Minibinder design against a Steinernema cystatin domain-containing protein

A tryptophan near the C-terminus is the most distinctive residue of the binding site on this target, a cystatin domain-containing protein from Steinernema. The site also takes in a leucine-rich N-terminal helix, the loop after it, and a patch of aromatic and aliphatic side chains on the strands.

Target sequence: MKTLCPLLCLLLTVASAQLPGGWVDADPYSKVIQDIAWKSVEVVNERHQNENFYLVPMEVREAKYQIVAGVRYKLTVAYGYSDCSKQNMRPVDVGKANCPPGNCLTRVTHKILAWLKPWQNFTQITVLE

The binder has 83 residues and two helices, both of which touch the target.

Starting binder sequence: NHSNLSPMELIKVKKKKAEKQQKLMRSQFKYIIKVLKKSKKAVKKDPKDAELRLELFLIKIIAKLHAKNLKRYERSMKKAFAQ

Predicted structure:
Amino acid sequence: MKTLCPLLCLLLTVASAQLPGGWVDADPYSKVIQDIAWKSVEVVNERHQNENFYLVPMEVREAKYQIVAGVRYKLTVAYGYSDCSKQNMRPVDVGKANCPPGNCLTRVTHKILAWLKPWQNFTQITVLE
Amino acid sequence: NHSNLSPMELIKVKKKKAEKQQKLMRSQFKYIIKVLKKSKKAVKKDPKDAELRLELFLIKIIAKLHAKNLKRYERSMKKAFAQ
Repeated sequence: MKTLCPLLCLLLTVASAQLPGGWVDADPYSKVIQDIAWKSVEVVNERHQNENFYLVPMEVREAKYQIVAGVRYKLTVAYGYSDCSKQNMRPVDVGKANCPPGNCLTRVTHKILAWLKPWQNFTQITVLE
Repeated sequence: NHSNLSPMELIKVKKKKAEKQQKLMRSQFKYIIKVLKKSKKAVKKDPKDAELRLELFLIKIIAKLHAKNLKRYERSMKKAFAQ
């Protein structure tokens, strides 16, 4: 009888232990998260092909990560129109330094998923909504 | 702190934390097996003691549940840190 109580406590602590691979909140303002948001420009603008100027990230409203054979970042990002014309620039050339936001106050929100495997130099970014 | 970690650094920190938890769970399992062995000896000495038989039965269940939880944790580690 006196041996069962410690064993039950052990079982409860193990049963409640967080499994690796759950979603964890991340700081939207961190350099890593901001860099991922800028890397999303290409895939996000593919959904906006009838527009003359690149959408660029203005604000990361929410960020989460998950360790799953690499790191998956799930970001909710508000985008705004830049002064960078799609006629003059490729998506790969769009960056924070050369495509600052323009004066348009319209914002377009997308949720993106970025999967990084740094040991393979692998990055895959998709638009969830 | 974790908010400024690169993806590689984040994976390494999380893997180390998970390995520490796995080691703890394995140590706990070794303890449970020691308790199980003692309980089996006690029942062998007094096979008609109903309280000892009930205790052994419950310890067996606890050992099986702990092993299941450890296996689940190790499978999750394998998936999370696969390359």

All structures and effects on binding here come from computation, not measurement, and may be mistaken. Each variant is compared with the template, the best design at that point, and its replacements are carried forward only if it ranks better. Replacements always refer to binder positions.

1. N69F is a better predicted binder than the starting design. Asn69, in the binder's second helix, touches only target Val14, whereas the phenylalanine covers Leu11, Val14 and Ala15 of the target helix. Binder Ile62 also reaches target Leu11, while binder Glu55 loses its hydrogen bond to target Thr3. An aromatic ring probably suits this nonpolar face better than an amide, which is costly to bury without hydrogen-bond partners. N69F joins the template.

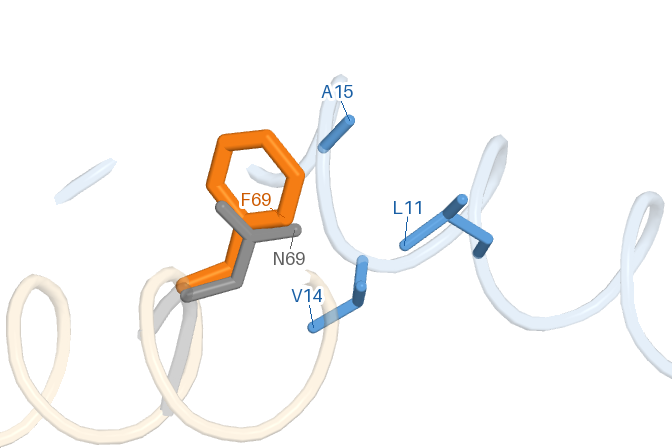
N69F is shown with the old side chain in gray, the new one in orange, and target Leu11, Val14 and Ala15 in blue. The close-ups each come from a single predicted structure, whose polar contacts are dashed; the text goes by what most predictions agree on, which may be fewer bonds.

2. N4V/L10M ranks about the same as the template. In the binder's first helix, Met10 keeps the leucine's contact with target Tyr65 and trades target Ile67 for Val71, one nonpolar neighbor for another. Binder Asn4, in the N-terminal loop, only grazes the target, and valine makes no lasting contact. Binder Ser3 lets go of target Asp27 and Ser30 at no evident net cost.

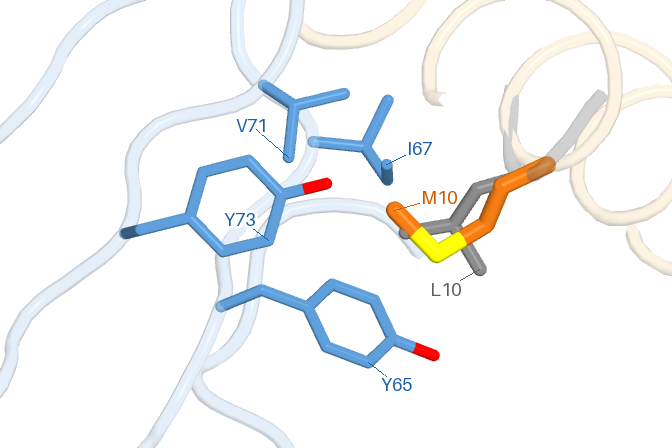
L10M is drawn with target Tyr65, Ile67, Val71 and Tyr73.

3. Q28V/Q83R is computed to be neutral. Val28, in the binder's first helix, lies against target Leu10 as the glutamine does, and the binder's last residue still rests on target Trp119. Elsewhere, binder Gln21 picks up target Ala17 and binder Ile62 loses target Leu11. Neither new side chain finds a new partner, which fits the unchanged ranking.

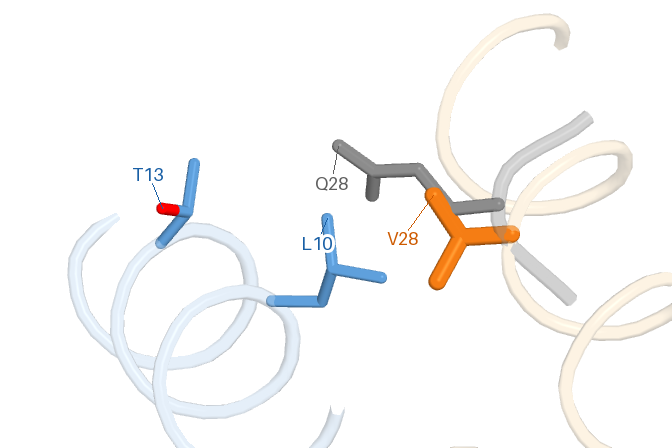
Q28V appears alongside target Leu10 and Thr13.

4. I59V/Q83Y is predicted to diminish binding. Val59, in the binder's second helix, still meets target Leu7, and binder Tyr83 still meets target Trp119. Binder Glu55 regains its hydrogen bond to target Thr3, and binder Ile62 loses target Leu11, as it also does in the neutral variant 3. The contacts do not explain the decline. The shorter valine may fill its space less well, but the tyrosine could equally be responsible.

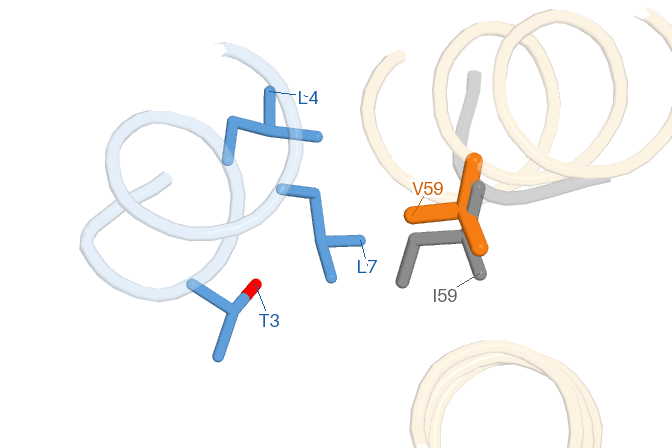
I59V is shown with target Thr3, Leu4 and Leu7.

5. Y73F leaves predicted binding about where it is. With or without the hydroxyl, this ring in the binder's second helix sits against Leu19 and Pro20 of the target loop. The ring therefore seems to supply the contact, with the hydroxyl adding little. The template keeps Tyr73.

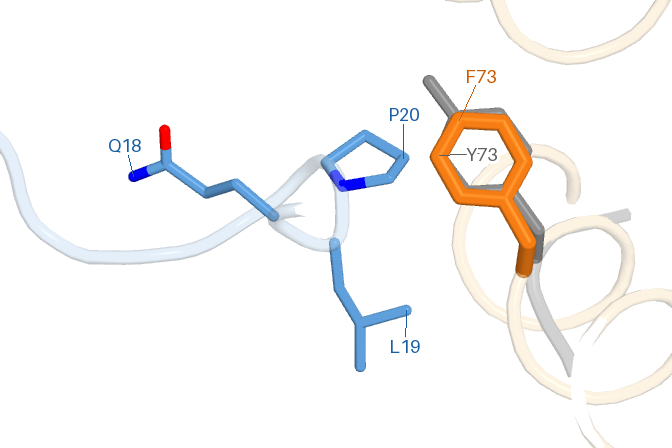
Y73F is pictured with target Gln18, Leu19 and Pro20.

6. I62K/A82G ranks far worse. Ile62, in the binder's second helix, nestles among target Leu7, Leu8 and Leu11, while the lysine lies on target Leu10 and Leu11. Binder Met25, Gln28 and Tyr31 each lose a contact with the target helix, and new contacts with target Thr3 and Ala17 do not compensate. A charge among leucines is the likely cause. However, glycine at binder position 82, where alanine only brushes the target, may also loosen the C-terminal tail.

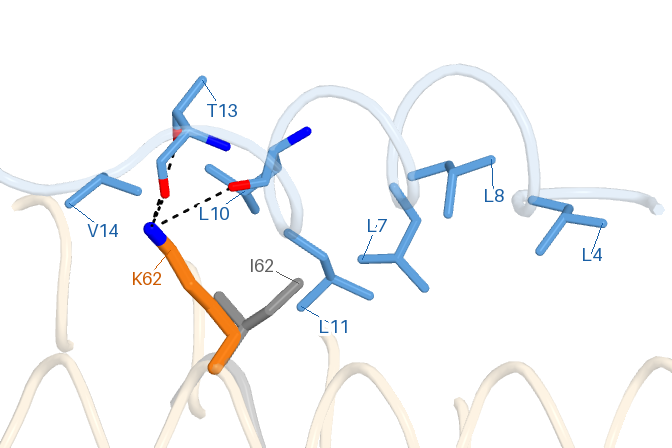
I62K is shown with target residues including Leu7, Leu8, Leu10, Leu11 and Val14.

7. L10K/F69M is a much poorer predicted binder. The complex cannot be modelled with confidence, so the new contacts are unknown. In the template, binder Leu10 lies on target Tyr65 and Ile67, and binder Phe69 covers target Leu11, Val14 and Ala15. Adding a charge at one nonpolar patch and a more flexible side chain at the other may weaken both, though their shares cannot be separated.

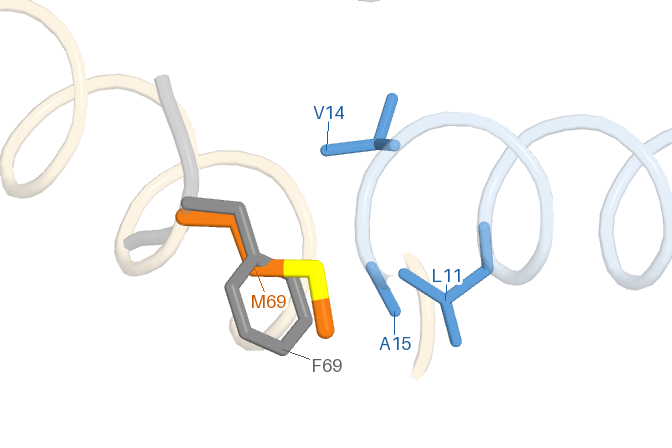
F69M is drawn with target Leu11, Val14 and Ala15.

8. P7I/A80E is computed to be strongly unfavorable. Pro7 begins the binder's first helix and touches target Leu116; isoleucine adds target Val32, Val71, Tyr73 and Pro118. Binder Ser3, however, loses its contacts, and binder Met8 leaves target Trp119. Near the end of the binder's second helix, Glu80 keeps the alanine's backbone hydrogen bond with target Ala69 and its contacts with target Pro20 and Ile67, and adds Gly21. A carboxylate in this nonpolar spot, a shifted binder N-terminus, or both may outweigh the extra packing.

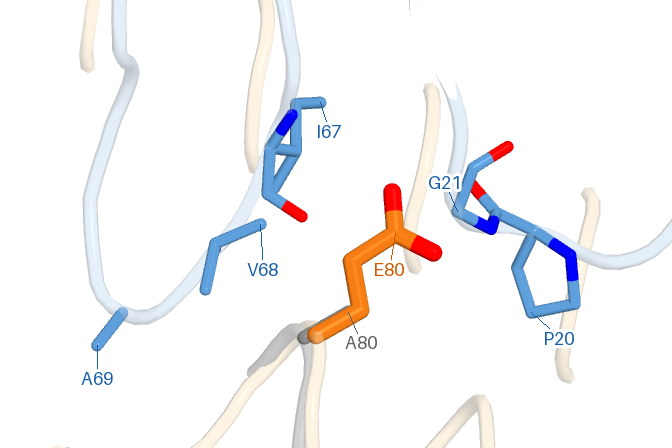
A80E appears with target Pro20, Gly21, Ile67, Val68 and Ala69.

9. S3D makes no real difference to the ranking. Ser3, in the binder's N-terminal loop, touches target Asp27 and forms a backbone hydrogen bond with target Ser30. Aspartate bonds to the backbone of Asp27 instead, which brings two negative charges close together. The gains and losses may cancel, or this loop may simply matter little.

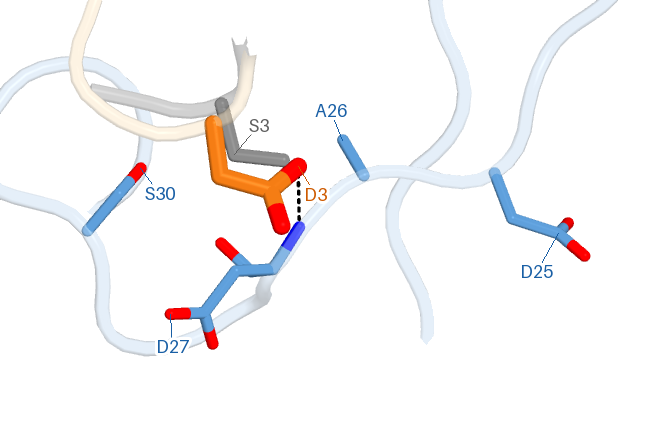
S3D is shown with target Asp25, Ala26, Asp27 and Ser30.

10. K14M is neither a better nor a poorer predicted binder. Lys14, in the binder's first helix, lies along target Tyr65 and Ile67 and hydrogen-bonds to the tyrosine. Methionine retains only Ile67, while binder Leu10 gains target Val71. The hydrogen bond appears dispensable, at least when nonpolar contact remains.

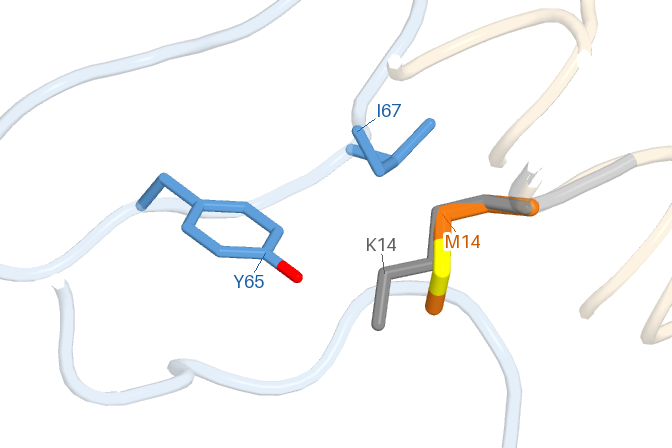
K14M is pictured with target Tyr65 and Ile67.

11. S3K/S6A ranks level with the template, which still carries only N69F. Both replacements lie in the binder's N-terminal loop. Lys3 merely skims target Asp27 and Ser30, forming no steady salt bridge, and binder position 6 stays at the fringe of target Val32. Once more, the contacts of binder Ser3 seem to count for little.

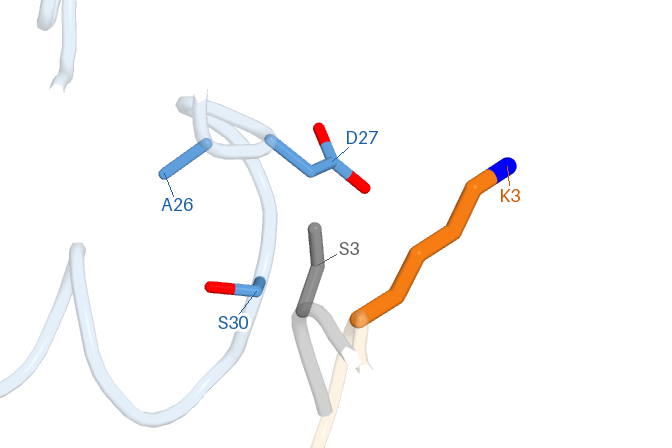
S3K is drawn with target Ala26, Asp27 and Ser30.

12. H66F/S76A is predicted to boost binding. In the binder's second helix, His66 touches only target Val14, but phenylalanine spans target Leu10, Leu11 and Val14, one turn from binder Phe69. Binder Ala76 keeps the serine's contacts with target Leu19 and Pro20. Binder Ile32 also gains target Leu10, and binder Glu55 settles against target Met1. Wider nonpolar coverage by Phe66 is a plausible reason, although alanine favors helices and may contribute too. Both replacements enter the template.

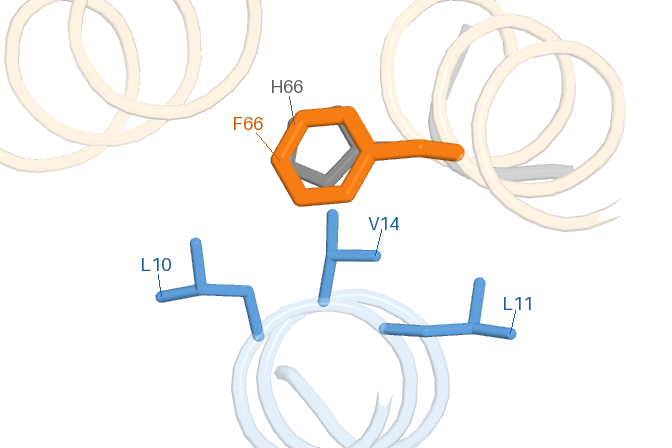
H66F is shown with target Leu10, Leu11 and Val14.

13. P7V/K14Y ranks worse than the new template. Binder Val7 touches target Val71 and Pro118 in place of Leu116. Binder Tyr14 keeps target Ile67 but leaves target Tyr65 for Pro20 and a hydrogen bond to the Gly21 backbone. Binder Ser3 loses its hydrogen bonds, and binder Glu55 comes off target Leu4. Either replacement could be seating the first helix less well on the strands.

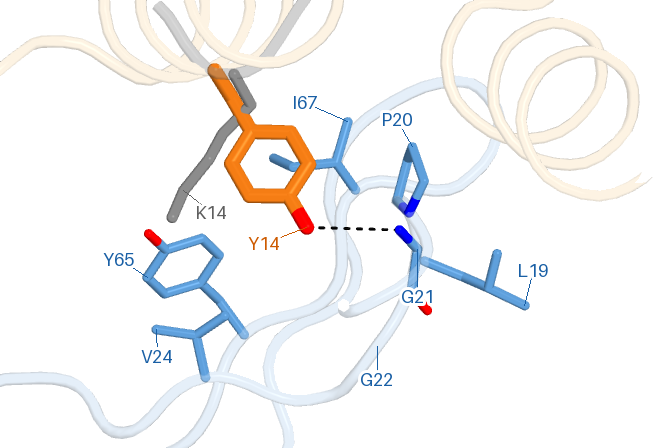
K14Y appears with target residues including Pro20, Gly21, Tyr65 and Ile67.

14. A76R/F81L is computed to be unfavorable. Binder Arg76 stays on target Leu19 and Pro20 and adds a hydrogen bond to the Pro20 backbone. At the end of the binder's second helix, Phe81 covers target Pro20 and Ile67, whereas leucine hardly reaches Ile67. Binder Ala80 also loses Ile67, and binder Arg72 loses its hydrogen bond to the backbone of target Ala15. Thinner packing probably outweighs the new bond, though the bulky arginine may share the blame.

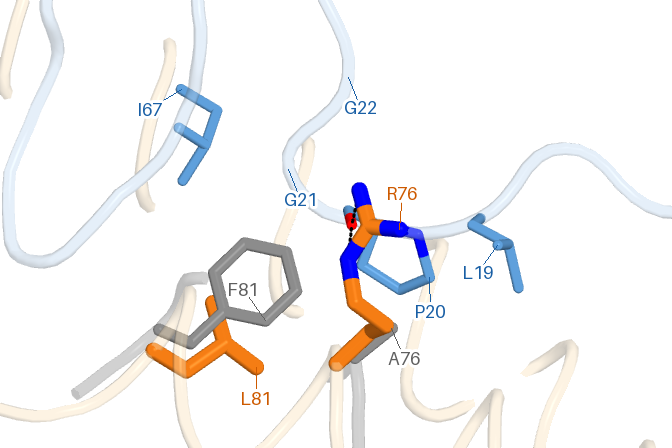
A76R/F81L is drawn with target Leu19, Pro20, Gly21, Gly22 and Ile67.

15. L54I/L58R gives a poorer predicted binder. Early in the binder's second helix, position 54 loses its faint touch on target Met1. Binder Arg58 lies on target Leu4 as the leucine does, but binder Glu55 no longer reaches Leu4. These small changes offer only a partial explanation; a charged side chain may be a less suitable cover for the target leucine.

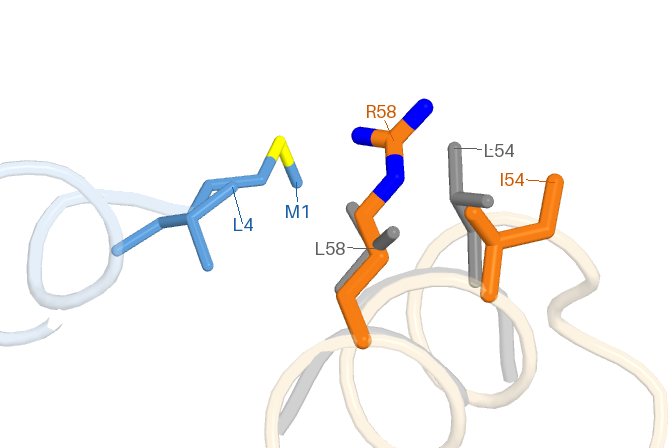
L54I/L58R is shown with target Met1 and Leu4.

16. With P7E/A82T, binding is predicted to diminish. Binder Glu7 keeps target Leu116, adds target Val71, Tyr73 and Pro118, and hydrogen-bonds to that tyrosine. Binder Ile11 gains target Ile67, binder Thr82 remains marginal, and binder Ser3 detaches from target Asp27 and Ser30. Since variant 2 tolerates a similar detachment, the cost may instead lie in removing the proline or partly burying a charge. An effect of the threonine cannot be excluded.

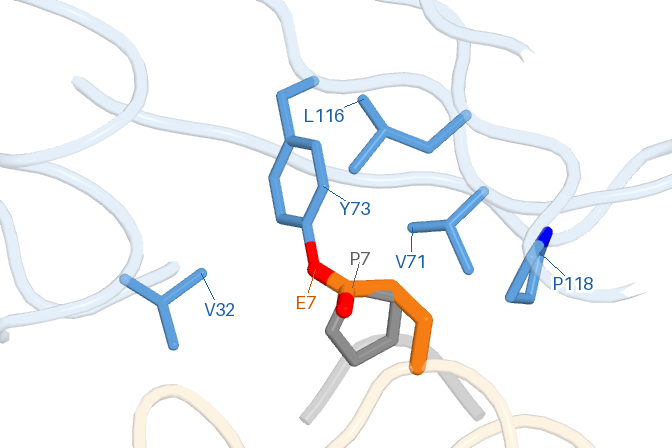
P7E is pictured with target Val32, Val71, Tyr73, Leu116 and Pro118.

The best design overall is variant 12, which carries H66F/N69F/S76A. It ranks far better than the starting design, and its interface is predicted with confidence.

Final binder sequence: NHSNLSPMELIKVKKKKAEKQQKLMRSQFKYIIKVLKKSKKAVKKDPKDAELRLELFLIKIIAKLFAKFLKRYERAMKKAFAQ

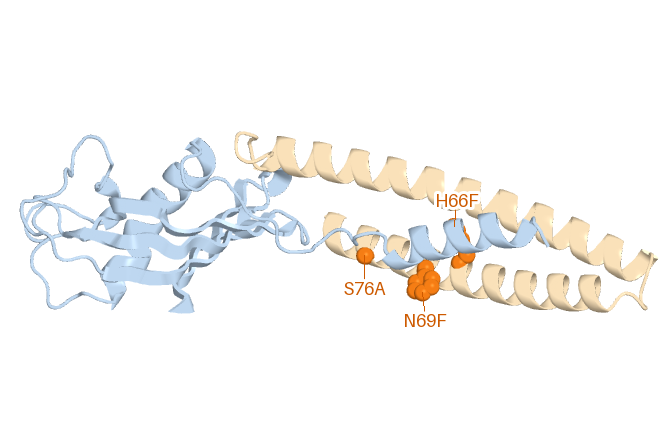
The whole final complex has the target in pale blue, the binder in pale orange and the H66F/N69F/S76A side chains as orange spheres.

The predictions chiefly favor broad nonpolar coverage of the target's N-terminal helix, from Leu4 to Ala15. Binder Leu58, Ile59 and Ile62 supply aliphatic side chains, and Phe66 and Phe69 lay rings over target Leu11 and Val14. Phe69 has the clearest support, because it improves the ranking on its own. Around target Leu19, Pro20 and Ile67, the favored binder has aromatic residues at 73 (tyrosine or phenylalanine) and 81, with small alanines at 76 and 80. Against the target's strands and Trp119, it keeps Pro7, Met8 and Ile11, along with leucine or methionine at position 10.

Binder positions 3, 4, 6 and 28 accept the replacements tried with little predicted effect, as does position 14 with methionine. The predictions argue against charges at binder positions 10, 58, 62 and 80, against replacing Pro7, and against shrinking Ile59, Phe69 or Phe81, although each of these warnings rests on paired replacements. Extra contacts or hydrogen bonds do not assure a better ranking: the favored pattern is nonpolar side chains sized to the target's nonpolar surface, with the neighboring packing left intact.